Mutations in a nanobody modelled against a Pseudonocardiaceae protein

The target was an endonuclease/exonuclease/phosphatase family protein from Pseudonocardiaceae.

Target sequence: ARMVTWVRFADRRTGAELVVLNTHFDDQSDNARLRSAQLVRDRINGFTPGLAVVLTGDFNAPAERSATYDTLVTGAGLTDSWLAAAHRRTPRYTTWHDYRPLRENGRRIDWILTRGPVTVRAAAINTFTRDGQFPSDHLPVQALITVG

Starting nanobody, numbered sequentially along the chain: QVQLQESGGGLVQAGGSLRLSCAASERTFSIGTMGWFRQGPGKEREFAAAIIWSVGITYYADSVKGRFTISRDNDKNTVYLQMNSLKPDDTAVYYCAATRDIILGINGFPDFFDYWGQGTQVTVSS

Backbone model:
Amino acid sequence: ARMVTWVRFADRRTGAELVVLNTHFDDQSDNARLRSAQLVRDRINGFTPGLAVVLTGDFNAPAERSATYDTLVTGAGLTDSWLAAAHRRTPRYTTWHDYRPLRENGRRIDWILTRGPVTVRAAAINTFTRDGQFPSDHLPVQALITVG
Amino acid sequence: QVQLQESGGGLVQAGGSLRLSCAASERTFSIGTMGWFRQGPGKEREFAAAIIWSVGITYYADSVKGRFTISRDNDKNTVYLQMNSLKPDDTAVYYCAATRDIILGINGFPDFFDYWGQGTQVTVSS
């Protein structure tokens, strides 16, 4: 079981409120991941309707094809930023590469999900290296958003 | 448009500290994210730190975590990079960057930044 952290912010440009949640789901148990998704869903469904919400993390489950994903997307009304983005700046890389050659169109287990008045202008799965080496066995997922 | 002016670079001995500043020409309510990139001799420009100006969330490259701190001064339209425990490998031109949008999950993506300063040199001697 992993902790979910969250903080409520006010966007000083617009006065709109934004809640950002960050989490890391269990890497070994489908049941633990599903329980975590259910807790996060219930937390998000307790927020005021219309509040901008961003949920990010390593979910250790494939986007679009897992109970974990369905619990969050359907159950909490979240939007998958990769799918919603107006522009995708990179190929759809598999986000866990384990320091091996990059693969496309495989599992995305790292996601940015949004709810409320959030427009996703761009998304990327970043392949940055330093001196030819990746800093992590996961590629960072990124989104460019407007709130309001 | 938005103009960015860096200051505070210079020569410092290893183990020392410097504080970089970046003043933006527009008020903070028009800028969503500001950050710092750096380019060492013979190297590619790389991400160092960013702050989502409008909400205060910060991000750091692994190579600078624990040593660098990004902060903002809303009244002065200025972002700061406090650099402590400097190493010769930190020698680089440091560039301030900004965009009007919120960037989530930042690490190493200069393409999301629309505005760039001219850079300030930081040199760390052994």

All structures and outcomes here came from computational prediction rather than from an assay.

The first design carried Asp101Glu in the binder's CDR3, where the aspartate packed against target Arg121 and Leu144, formed a salt bridge with Arg121 and hydrogen-bonded to Thr146. This binder was predicted to hold the target about as well as the starting nanobody, which remained the current lead. Glutamate lost the hydrogen bond but kept the packing and salt bridge, suggesting room for a longer side chain.

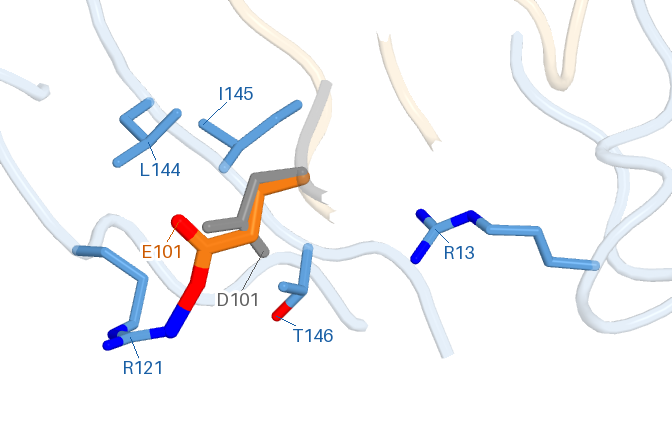
Asp101Glu near target Arg121, Leu144 and Thr146, with the old side chain gray, the new one orange and target residues blue. The close-ups each come from a single predicted structure, whose polar contacts are dashed; the description keeps to bonds found in a majority of the models.

Gly32Phe replaced a CDR1 glycine that only grazed target Arg13. It made predicted binding far weaker. No reliable complex emerged, perhaps because the loop could not accommodate an aromatic ring there.

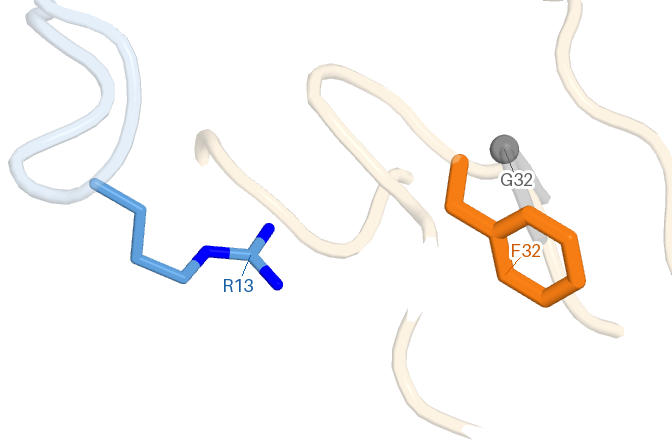
Gly32Phe beside target Arg13.

Phe29Trp + Ser54Tyr altered CDR1, where Phe29 brushed target Arg12, and CDR2, where Ser54 lay against target Asp11 and Arg13 and made a backbone hydrogen bond with Arg12. This variant's computed binding was far weaker than the current lead's. Its position on the target was uncertain, and either larger ring could have caused crowding.

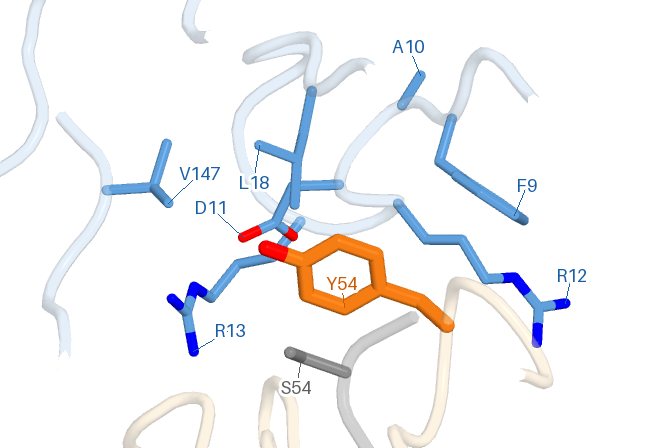
Ser54Tyr near target Phe9, Asp11, Arg12 and Arg13.

In Thr28Ser + Ile102Glu, the CDR1 threonine had no lasting target contact, whereas Ile102 in CDR3 packed against target Ile145 and paired with its backbone. The binder bearing both was predicted to attach far less well and had no dependable placement. A charge against hydrophobic Ile145 was a plausible cause, although it was not isolated.

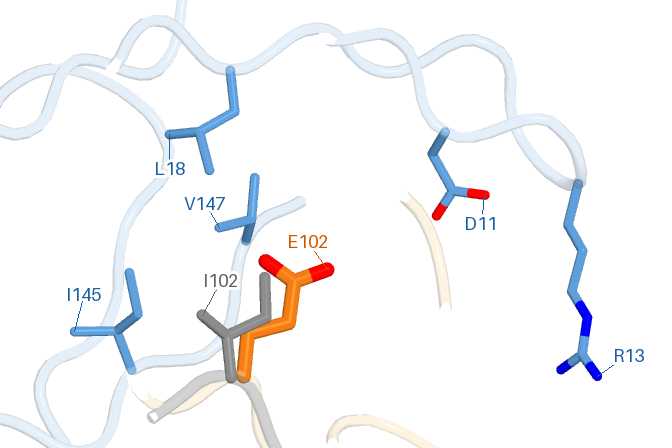
Ile102Glu near target Leu18, Ile145 and Val147.

Ser30Trp enlarged a CDR1 residue that lightly touched target Arg13. It weakened modelled binding. The tryptophan found no consistent partner on the target, and the contacts did not explain the loss.

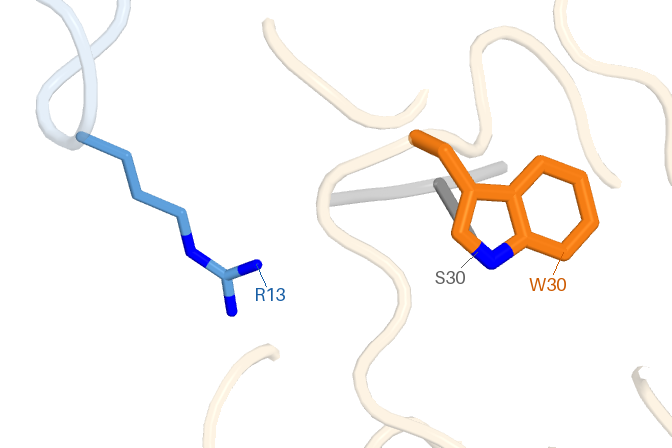
Ser30Trp beside target Arg13.

Gly32Lys + Asn107Leu changed the glycine near target Arg13 and a CDR3 residue whose backbone hydrogen-bonded to target Asn126 and Gln142. Predicted binding fell far below the current lead's, with no trustworthy complex. Lysine near arginine and leucine in a polar patch were both possible liabilities.

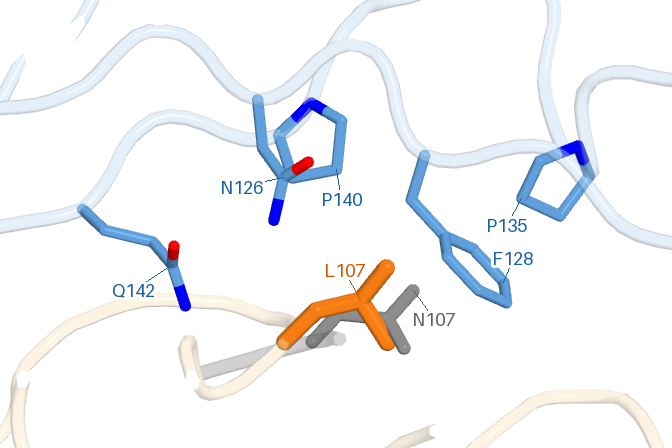
Asn107Leu near target Asn126, Pro140 and Gln142.

Phe29Asp + Gly105Pro replaced the ring skimming target Arg12 and a CDR3 glycine whose backbone hydrogen-bonded to target Gln142. This binder was expected to hold far more weakly, and its orientation was unresolved. Proline restricts the backbone and lacks an amide hydrogen, while aspartate might have unsettled CDR1.

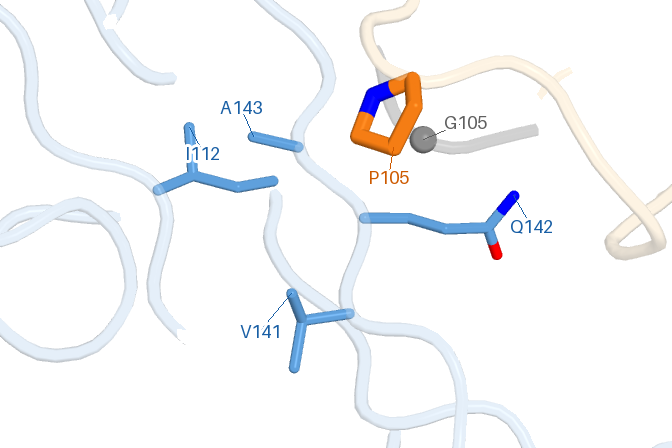
Gly105Pro near target Val141, Gln142 and Ala143.

Gly32Arg + Asp101Glu revisited the glycine by target Arg13 and the aspartate paired with target Arg121. Together they made computed binding weaker. Binder Arg32 made no stable target contact, while Glu101 kept the salt bridge. Since Asp101Glu alone had been neutral, the arginine was the likelier cause.

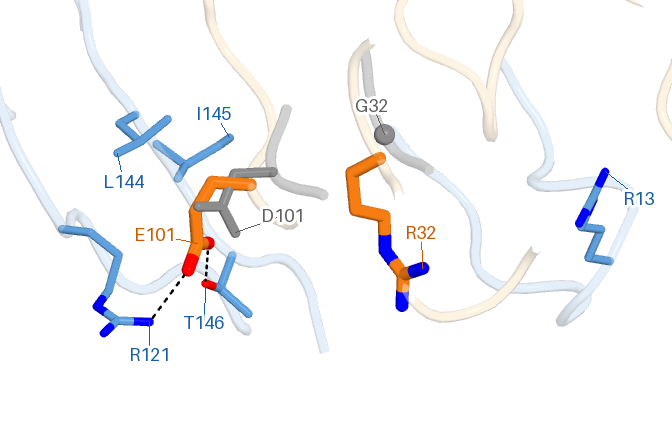
Asp101Glu and Gly32Arg with target Arg13, Arg121, Leu144 and Thr146.

Gly32Pro placed a rigid residue at the same glancing contact with target Arg13. This variant's predicted binding was weaker than the current lead's, even though proline packed against Arg13. Every design replacing Gly32 had lost ground, suggesting that the loop needed glycine's small size or backbone freedom.

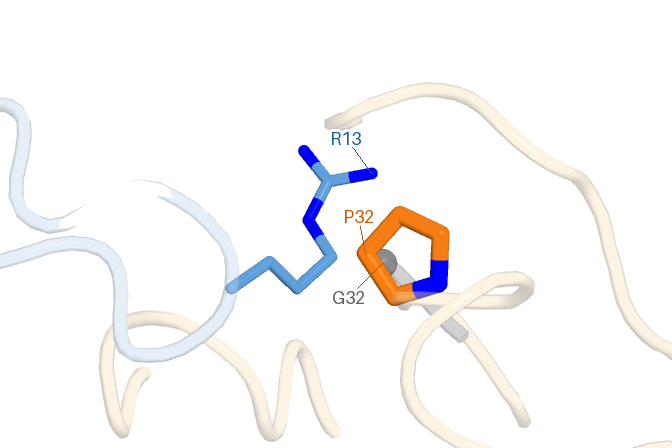
Gly32Pro beside target Arg13.

Thr99Val changed a CDR3 residue with no persistent target contact. The resulting binder was predicted to hold the target better and became the current lead. Valine packed against target Leu144, which binder Ile103 ceased to do, and binder Asp101 gained packing against target Ile145. Exchanging a hydroxyl for a methyl probably suited this hydrophobic surface.

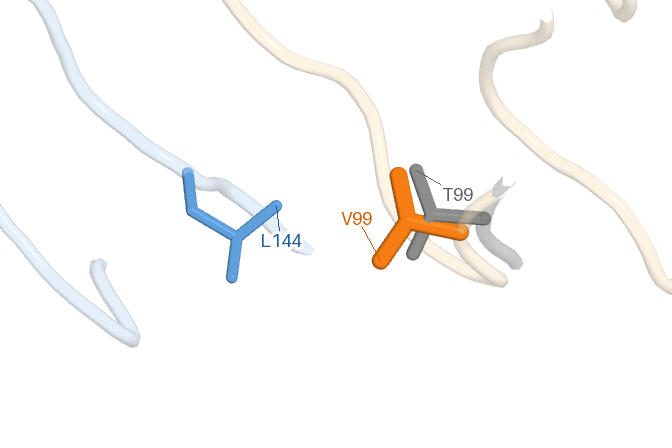
Thr99Val beside target Leu144.

Ile57Leu + Asp101Leu + Ile106Thr altered a CDR2 contact with target Phe9, the salt bridge to target Arg121 and a CDR3 residue whose backbone hydrogen-bonded to target Gln142. The combination weakened predicted binding. Binder Leu57 additionally reached target Val20, but Leu101 offered only packing and Thr106 merely grazed target Pro140. Lost polar contacts may have contributed, though no single mutation could be blamed.

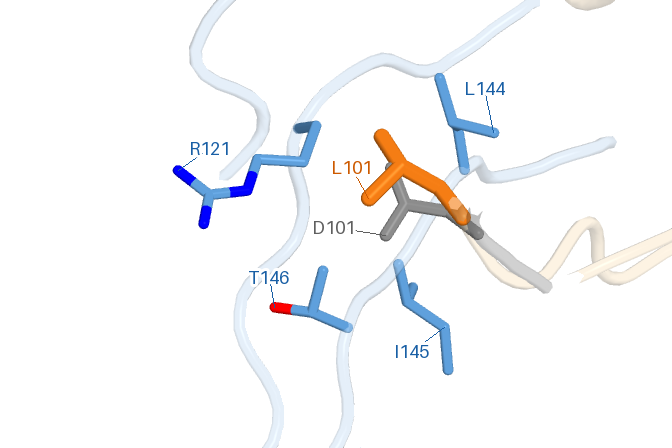
Asp101Leu near target Arg121, Leu144 and Thr146.

Asp101Glu + Leu104Ile + Ile106Asn lay wholly in CDR3. Binder Asp101 paired with target Arg121 and Ile106 hydrogen-bonded to target Gln142, while Leu104 packed against target Val54, Ile112 and Ile145 and bonded to the backbone of Ala143. Modelled binding was stronger, and this design became the current lead. Binder Ile104 preserved the leucine's contacts, Glu101 packed without a salt bridge, and Asn106 touched the target only lightly. Isoleucine's preference for extended backbones may have helped, but the gain belonged to the set.

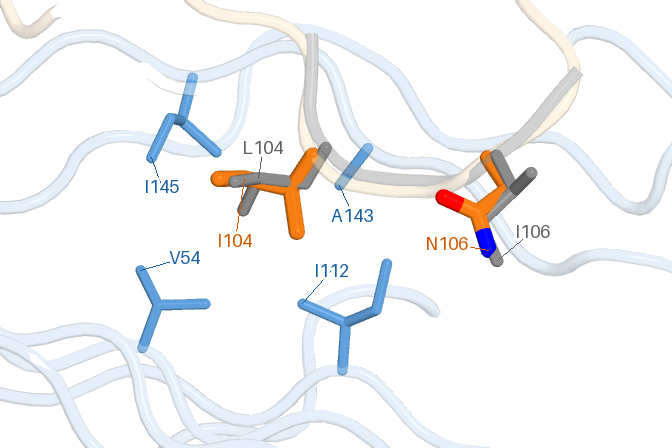
Leu104Ile and Ile106Asn with target Val54, Ile112, Ala143 and Ile145.

Ile104Arg + Phe109Gly replaced the isoleucine in that hydrophobic cluster and a CDR3 ring resting on target Arg89, Thr90 and Ala124. This binder was predicted to attach far less well and had no credible placement. Burying a charge and removing a ring could each have been costly.

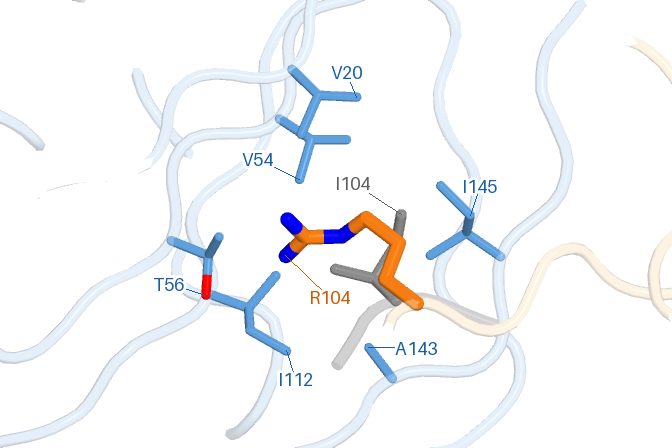
Ile104Arg, overlaid on the earlier design's pose, near target Val54, Ile112 and Ile145.

Ile102Pro + Gly105Glu changed the backbone partner of target Ile145 and a glycine now just touching target Val141 and Gln142. The pair made computed binding far weaker, leaving no reliable complex. Proline may have broken the backbone pairing, or glutamate may have crowded the loop.

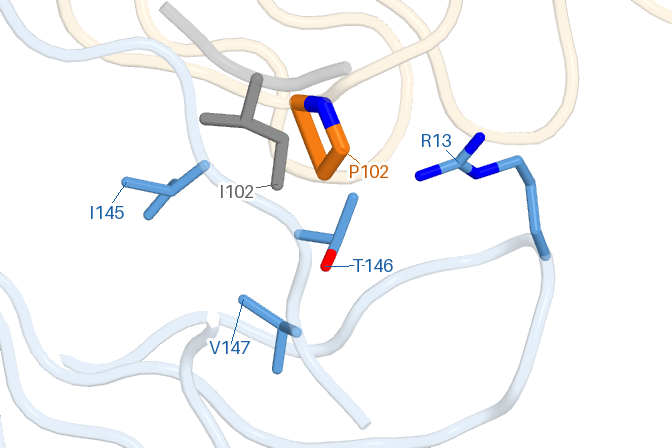
Ile102Pro, overlaid on the earlier design's pose, near target Ile145, Thr146 and Val147.

Gly108Arg replaced a CDR3 glycine in slight contact with target Asn126 and Gln142. Its predicted binding was far weaker than the current lead's. Arginine packed against target Phe128, but binder Asn107 lost its backbone hydrogen bond to target Gln142, suggesting that the loop had been distorted.

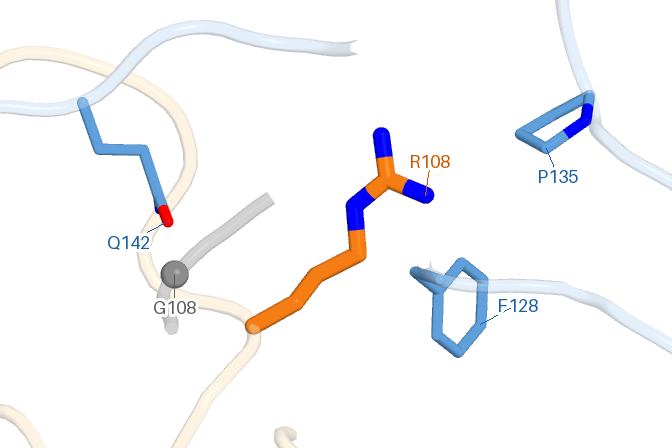
Gly108Arg near target Phe128, Pro135 and Gln142.

Ile102Gln + Phe112Trp altered the partner of target Ile145 and a CDR3 ring covering target Arg89, Ala122 to Ala124 and Gln142 to Leu144. The binder bearing them was expected to hold less well. Both new residues kept the old contacts, while CDR2 lost some and gained another. A poorer hydrophobic fit was possible, but the contacts gave no clear explanation.

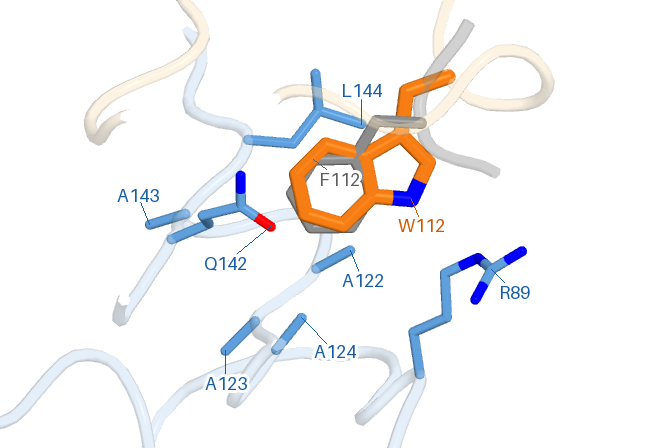
Phe112Trp near target Arg89, Ala122, Ala124 and Leu144.

Glu101Lys reversed the charge of a binder residue lying against target Arg121, Leu144, Ile145 and Thr146. It made little difference to predicted binding, and the current lead was kept. Lysine retained all but the Ile145 contact, suggesting that packing mattered more than charge here.

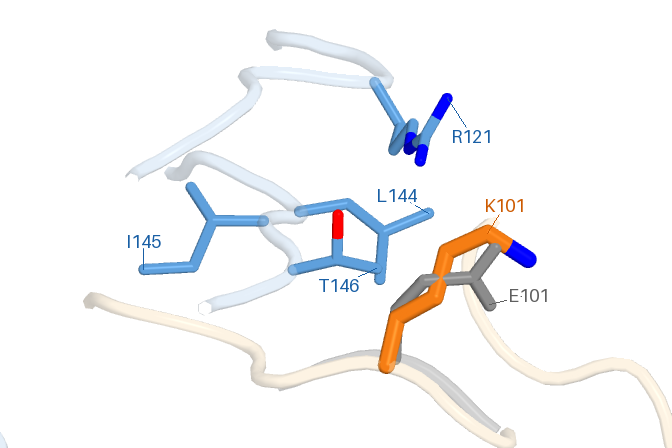
Glu101Lys near target Arg121, Leu144 and Thr146.

Val55Gly + Ile103Leu changed a CDR2 valine resting on target Phe9 and Asp11 and a CDR3 isoleucine again packed against target Leu144. This variant's computed binding was stronger, making it the current lead. Binder Leu103 kept the Leu144 contact and Gly55 only brushed the target, but binder Ile52 and Ser54 now packed against target Phe9, and Trp53 against target Arg12. Glycine may have let CDR2 settle differently, although neither mutation was tested alone.

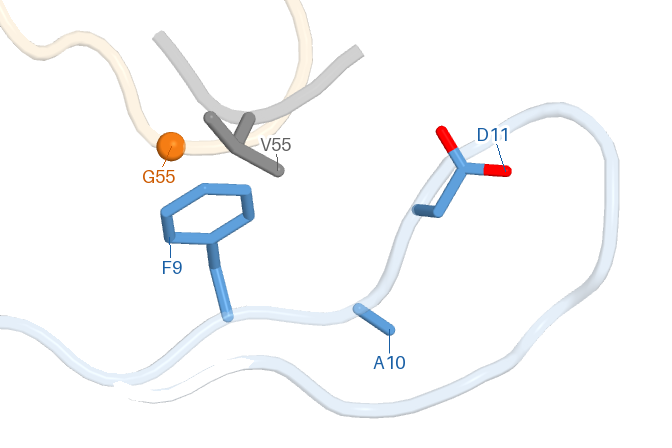
Val55Gly near target Phe9, Ala10 and Asp11.

That design was the best overall, carrying Val55Gly + Thr99Val + Asp101Glu + Ile103Leu + Leu104Ile + Ile106Asn. It had a confidently modelled interface and far stronger predicted binding than the starting nanobody.

Final sequence: QVQLQESGGGLVQAGGSLRLSCAASERTFSIGTMGWFRQGPGKEREFAAAIIWSGGITYYADSVKGRFTISRDNDKNTVYLQMNSLKPDDTAVYYCAAVREILIGNNGFPDFFDYWGQGTQVTVSS

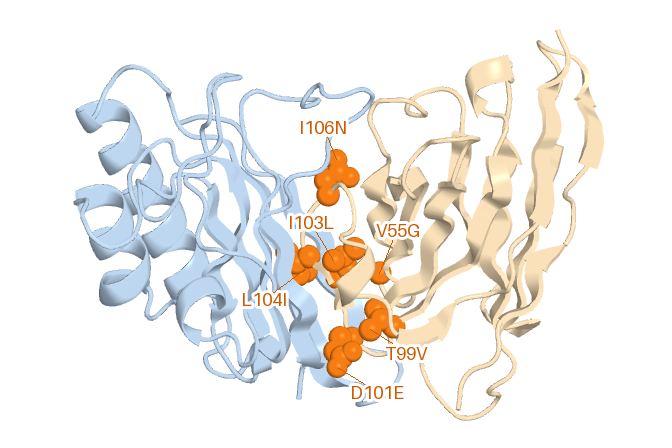
The final complex, with the target pale blue, the binder pale orange and side chains differing from the start as orange spheres.

The predictions favored a CDR3 running along the target strand from Gln142 to Thr146, with binder positions 102 and 104 pairing with its backbone. They favored aliphatic residues at binder positions 99 and 103 against target Leu144, at 102 against Ile145, and at 104 against Val54, Ile112 and Ile145. Binder phenylalanines at 109 and 112 covered the surface around target Arg89 and Ala124, while position 101 tolerated either charge. In CDR2, the best design had glycine at 55, with its neighbors packed around target Phe9 and Arg12. A salt bridge from framework Glu46 to target Arg130 was present in both the starting and final designs.

The predictions disfavored replacing binder Gly32, putting arginine at 108 or placing tryptophan at 30. Charges at binder positions 102 and 104, and prolines at 102 and 105, also appeared best avoided, although each was tested only alongside another mutation.